The target, an unclassified Brachyspira protein or one domain of it: MLNFFKKKNKYVYVNNKLFFDKKAFEAIYLMPQYNPTKKTKLIIQLNNINIPILFDTRNEAKEEMNRIIKEIES

The starting design, a 94-residue minibinder: SLRSVTVALLDDWYQNELLVRLGPGDRARVTVEVSTSEPEVLILVNVFDRNGRRLAAFRETLPVRDGRASRTVEFRGPAEIVKVNIEIETPPPS

Predicted complex (target, then binder):
């Protein structure tokens, strides 16, 4: 009775601020951060456009980067 | 097709890692820009597949002009997300 087919998500949603088609993904990286009072920038390149996303810490940005990649590859 | 990625590295002593998607038959260009007071910088770029196998390696010493150096590297690889490791080195201070 229950359908166990896993629905494949076409989109990735990031921090309530970014929603993108997985096919638009091109590159992702963390910007250098030298000022300890500044937030860490995660850069996502989508269709030749760089989107910065800010995180309080580098570890949080790195965890989200890994989650995004894992979701894109699923 | 050609996939272009530009990374601005704002310091002369830095290491950065990018994750870049390649499609079938794609070439990628990664542009590294460095800002420094040194007269030269050594730029190392290594590209790895998902299993850690090195696909490409670039090692060049670049002149710095007006406090800036720039270099584009071009590589190919399998249709997957690859790792691009960028290291910037200068002569150590005394």
């Amino acid at each position: 009775m229950l359908n166990f087919f896993k629905k494949k998500n076409k989109y990735v949603y990031v921090n309530n601020k970014l929603f993108f088609d997985k096919k638009a993904f091109e590159a992702i990286y963390l910007m250098p951060q030298y000022n300890p009072t500044k937030k860490t920038k995660l850069i996502i390149q989508l269709n030749n456009i760089n989107i910065p996303i800010l995180f309080d810490t580098r570890n949080e940005a790195k965890e989200e980067m890994n989650r995004i990649i894992k979701e894109i590859e699923s | 097709s050609l996939r272009s990625v530009t990374v601005a590295l704002l310091d002369d002593w830095y290491q950065n890692e990018l994750l870049v998607r390649l499609g079938p038959g794609d070439r990628a260009r990664v542009t590294v820009e460095v800002s420094t007071s040194e007269p030269e910088v050594l730029i190392l770029v290594n590209v790895f597949d998902r299993n850690g196998r090195r696909l490409a390696a670039f090692r060049e010493t670049l002149p710095v002009r007006d406090g800036r150096a720039s270099r584009t590297v071009e590589f190919r690889g399998p249709a997957e997300i690859v790792k691009v490791n960028i290291e910037i080195e200068t002569p150590p201070p005394s």

The site centred on target strand E26 to P32 and the neighbouring helices and loops. Binder strand 2 paired with it through backbone hydrogen bonds from L19 to target I28 and from R21 to target E26. Binder strand 1 lay against target E26, A27 and Y29, while binder Y14 met target P32 and Y34, and binder I81 met target F25 and E73. Every structure and binding outcome here came from computation, not experiment.

According to the prediction, V20L+R21E made the starting design far worse at holding the target, with no reliable bound arrangement. Binder V20 had only grazed the site, whereas R21 had lain against target F25 and E26 and hydrogen-bonded to the target K22 backbone. Glutamate might have repelled target E26, but the mutations were not separated.

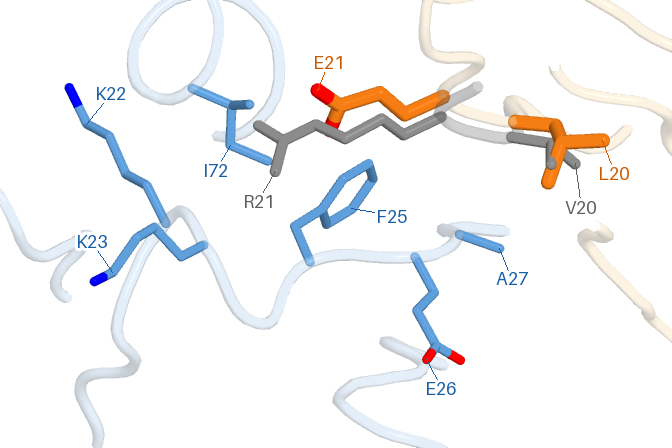
V20L+R21E near target K22, F25, E26 and A27, with old side chains in gray, new ones in orange and target residues in blue. Throughout, dashed lines are the polar contacts of just the one model drawn; the text follows the consensus of the predictions, so the two can differ.

Where V5T+Y14M+L19E was made, predicted affinity fell steeply, and the mutant could not be placed with confidence. Binder V5 had touched target A27, Y14 had supplied an aromatic loop contact, and L19 had covered target I28 and I69. A charge against those isoleucines was one plausible cost.

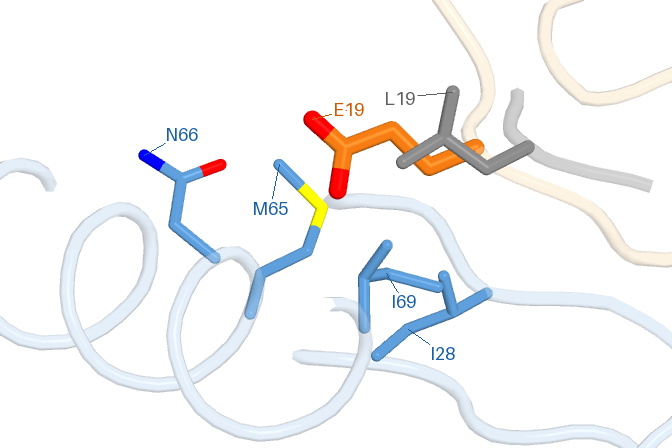
L19E overlaid on the earlier design's pose, near target I28, M65 and I69.

Following Y14E+R21G, modelled binding was greatly reduced, and no dependable complex emerged. The binder lost both the ring beside target P32 and Y34 and the long side chain along target F25. Glycine may also have loosened strand 2.

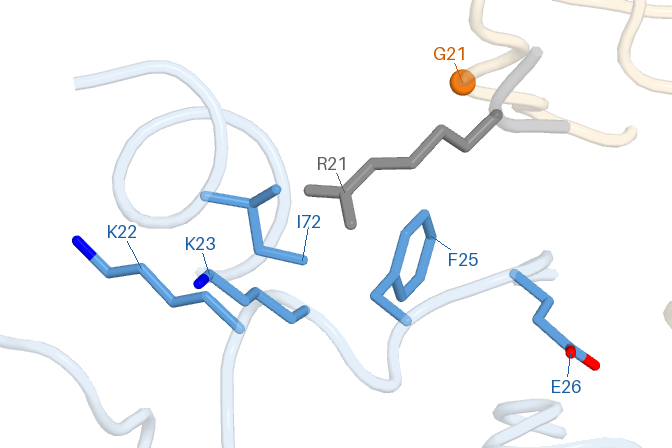
R21G overlaid on the earlier design's pose, near target K22, F25 and E26.

For this binder, K83E severely hindered predicted binding and left its placement uncertain. K83, on binder strand 7, had made no lasting target contact, so lost contacts did not explain the result. Repulsion from acidic target residues such as E73 was a possibility.

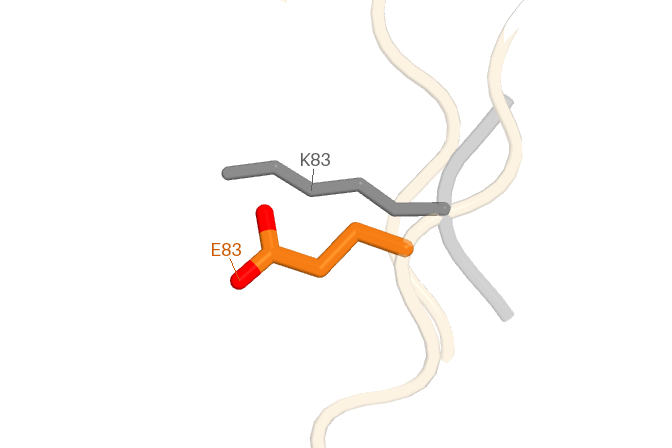
K83E, with no target residue close enough to be drawn.

The short version for Y14Q+R21L: likely worse binding. The mutant had no trustworthy docked position. Glutamine lacked the ring that had met target P32 and Y34, and leucine, though hydrophobic enough for target F25, offered no side-chain hydrogen bond to the target K22 backbone.

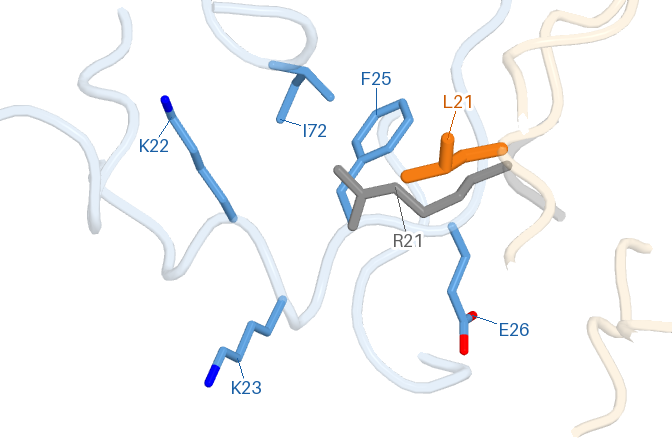
R21L near target K22, F25 and E26.

When L19T was introduced, the modelled complex was about as tight as before. Threonine kept the backbone bond to target I28 and still touched target I28 and I69, perhaps because its branched side chain suits a strand. Packing lapsed between binder R21 and target E26, and between binder I81 and target E73. The start remained the best design so far.

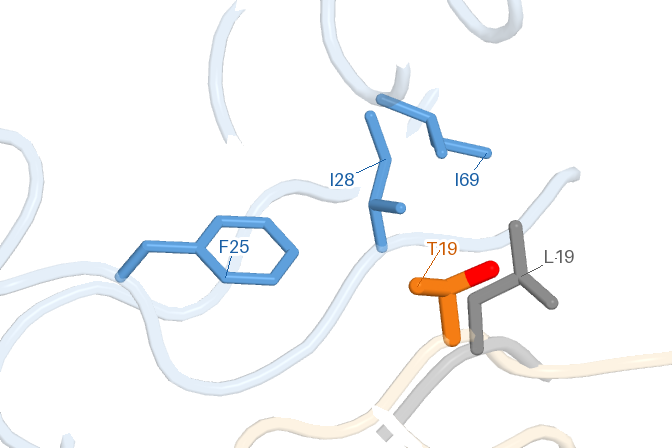
L19T near target F25, I28 and I69.

In the prediction, R3Y+L18Y+V20D left the binder much worse at holding the target, without a clear binding mode. The mutations removed the arginine salt-bridged to target E26, enlarged the residue against target Y29, and put an acid near target E26. Poorer charge matching may have contributed.

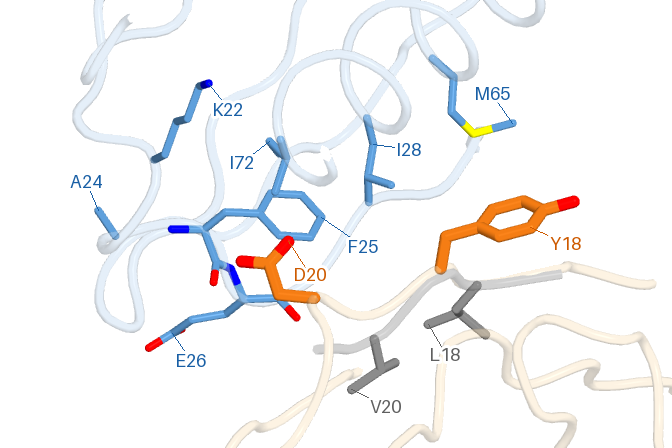
L18Y+V20D overlaid on the earlier design's pose, with target F25, E26, I28 and M65.

With T6A+L19T+I86P, computed affinity dropped sharply and the bound geometry became unreliable. Binder T6 had shared a hydrogen bond involving the backbone with target Y29, while binder I86 had no persistent target contact. Since L19T alone was tolerated, suspicion fell on the other two, particularly a proline that could disrupt strand 7.

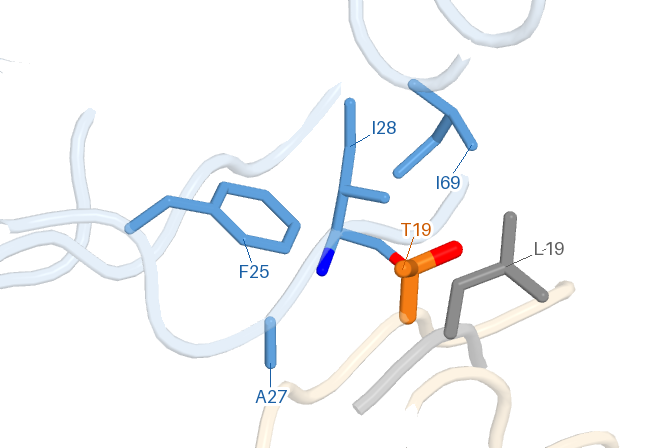
L19T overlaid on the earlier design's pose, near target F25, I28 and I69.

Following R21H, predicted binding was reduced, with no convincing placement. This mutation isolated the value of binder R21. Histidine probably lacked the reach to lie along target F25 and E26 while bonding to the target K22 backbone.

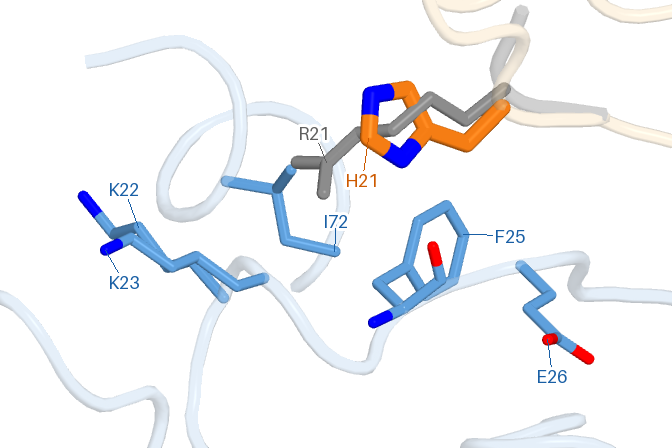
R21H near target K22, K23, F25 and E26.

For this binder, V5D+I81L strongly hindered modelled binding and left the complex ill defined. Aspartate, a poor strand former, replaced the valine against target A27, while leucine reshaped the side chain facing target F25 and E73. Either could have been responsible.

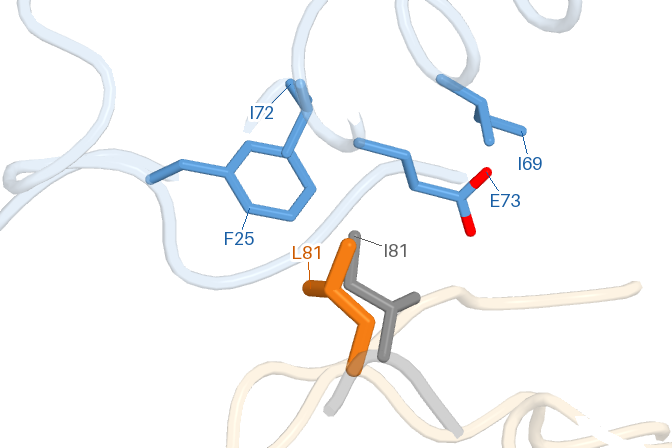
I81L near target F25, I69, I72 and E73.

In short, for V7R+V20F: likely worse binding. Binder V7 had rested on target Y29, and binder V20 had brushed target E26 and A27. The larger replacements may have crowded the target strand, though there was no reliable pose to check.

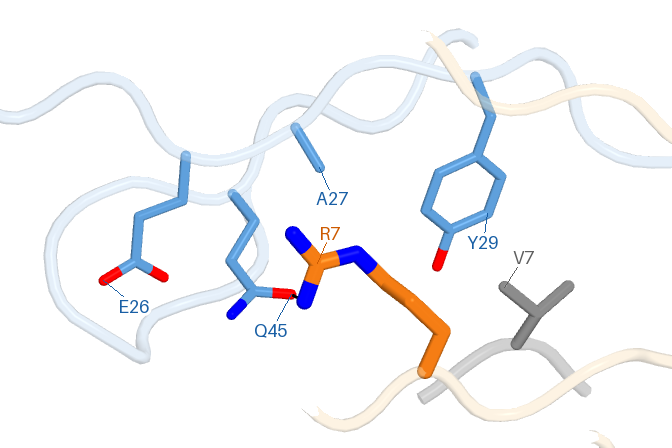
V7R near target E26, A27, Y29 and Q45.

When L18Q+I81Y was introduced, the predicted complex was far weaker and its geometry uncertain. Glutamine put a polar group where binder L18 had lain on target Y29, and tyrosine added bulk near target F25 and E73. This mutant alone could not apportion the loss.

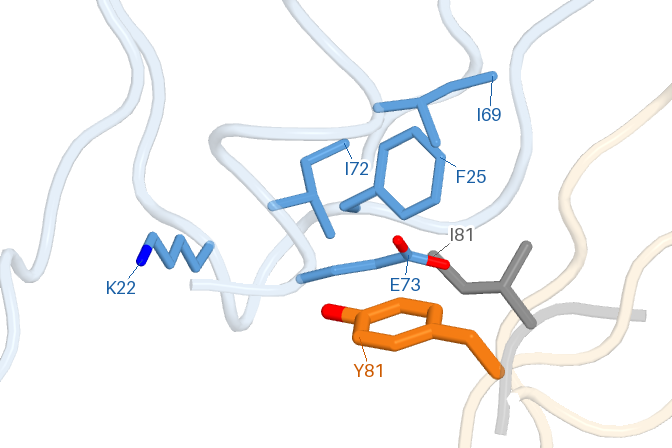
I81Y near target F25, I69, I72 and E73.

According to the prediction, V20Q made the binder far worse at holding the target, with no settled position. Valine's faint contacts with target E26 and A27 did not explain so large a loss. It may instead have supported the shape of binder strand 2.

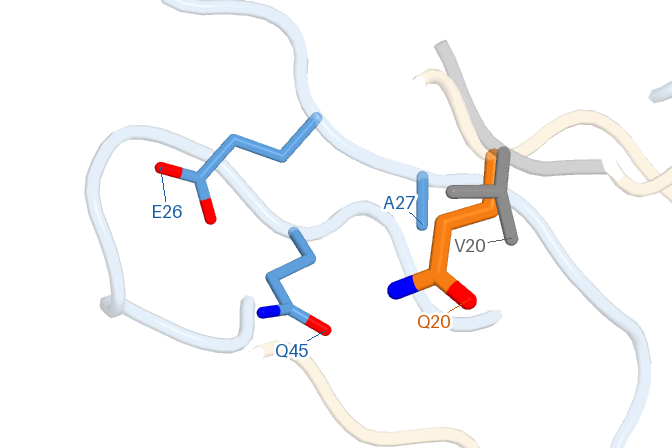
V20Q near target E26, A27 and Q45.

Where L19T+I81Y was made, predicted affinity climbed above that of the start, and this mutant became the best design so far. Binder Y81 reached target I72 as well as F25 and E73, suggesting that the ring filled this patch better. Binder T19 kept its backbone bond to target I28 but packed only against target I69. In the binder loop, D12 gained a salt bridge to target K38, W13 settled against target L30 and M31, and Y14 left target P32.

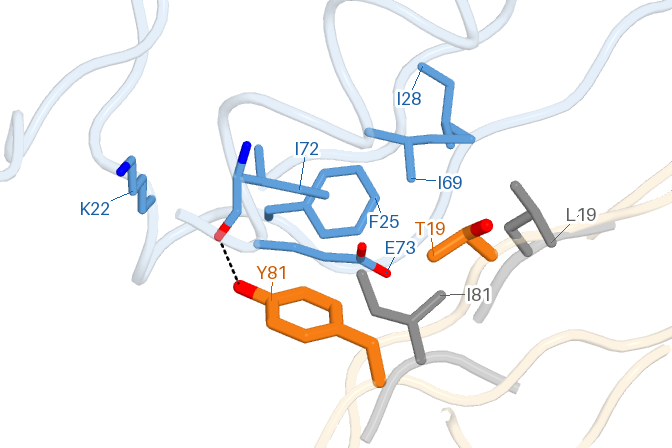
L19T+I81Y near target F25, I28, I69, I72 and E73.

Following T19L, modelled binding was enhanced further, and the reversion was carried forward. Leucine touched target F25 as well as I69, apparently suiting that hydrophobic surface, although binder D12 lost its bridge to target K38 and binder Y81 drew away from target E73. Only I81Y now differed from the start, which isolated its benefit and implicated L18Q in the earlier loss with L18Q+I81Y.

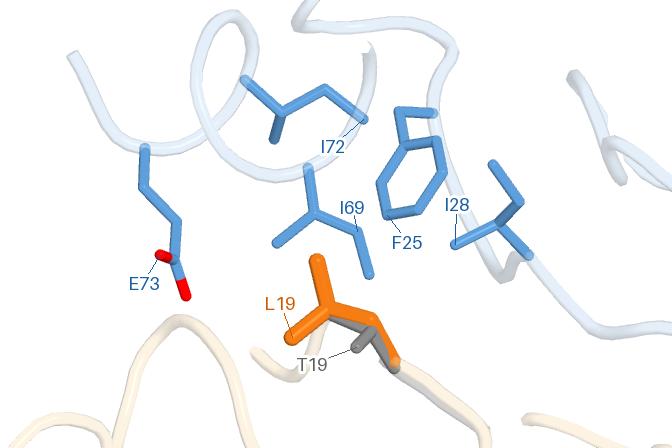
T19L near target F25, I28 and I69.

For this binder, Q15D+L19F+K83Y helped predicted binding, and all three mutations were kept. On binder strand 2, D15 retained the backbone hydrogen bond with target R58 and added a salt bridge to it, while E17 gained one to target K62. Binder F19 preserved the strand pairing and spread beyond target F25 and I69 to I28, I72 and E73. Where binder K83 had only skimmed target E73, tyrosine hydrogen-bonded to it and leaned on target I69. Charge pairing and aromatic coverage both plausibly contributed, but no mutation could be credited individually.

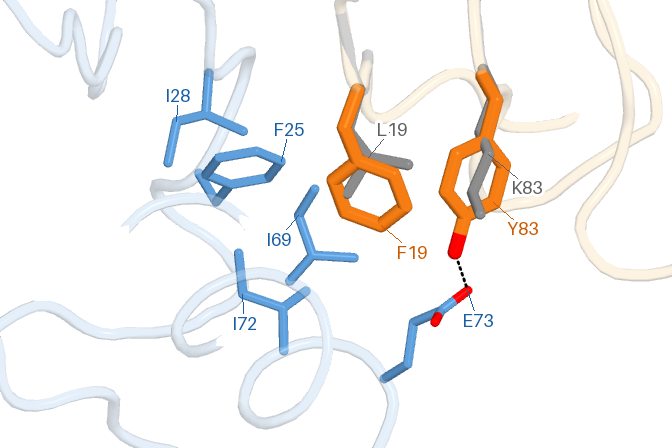
L19F+K83Y near target F25, I28, I69, I72 and E73.

The short version for W13Y: likely much worse binding than the best design so far. In the binder loop, tryptophan had spanned target L30, M31, P32, T40 and R58, of which tyrosine reached only P32 and R58. Binder D11 also lost its hydrogen bond and packing with target Y34, suggesting that the larger ring had anchored the loop. The mutation was dropped.

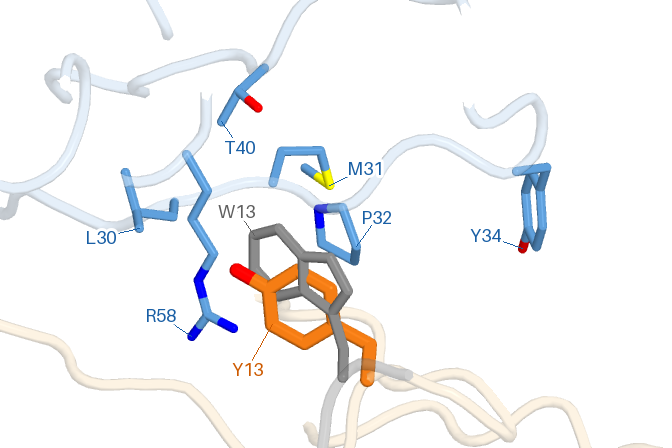
W13Y near target L30, M31, P32, Y34, T40 and R58.

The best design overall carried Q15D+L19F+I81Y+K83Y, had a confidently modelled interface, and was predicted to bind far better than the start: SLRSVTVALLDDWYDNELFVRLGPGDRARVTVEVSTSEPEVLILVNVFDRNGRRLAAFRETLPVRDGRASRTVEFRGPAEYVYVNIEIETPPPS

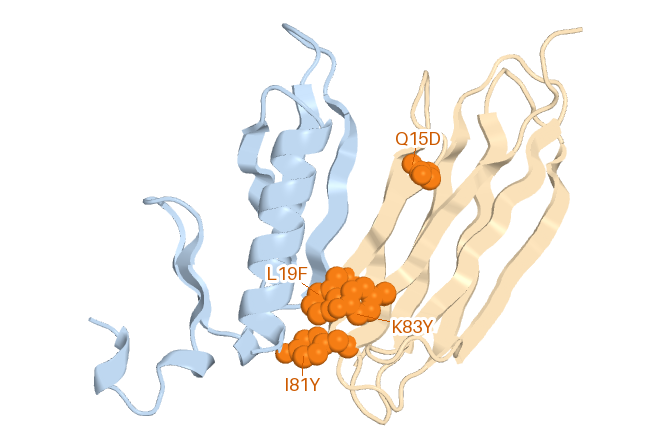
The whole final complex, with the target in pale blue, the binder in pale orange and side chains that differ from the start as orange spheres.

The predictions favored a binder strand paired with target E26 and I28 through positions 21 and 19, with aromatic packing at both ends. At one end, binder F19, Y81 and Y83 together covered target F25, I28, I69 and I72, though only Y81 was shown to help alone. At the other, binder position 13 called for tryptophan over tyrosine against target L30 to P32. The predictions also favored keeping arginine at binder position 21, valine at 20 and probably leucine at 18, and the best design set acidic D12, D15 and E17 opposite target K38, R58 and K62. They disfavored histidine at binder position 21, glutamine at 20 and glutamate at 83. Less certainly, because the mutations came in combinations, they argued against charges at hydrophobic binder positions 5, 7 and 19, and against proline in strand 7.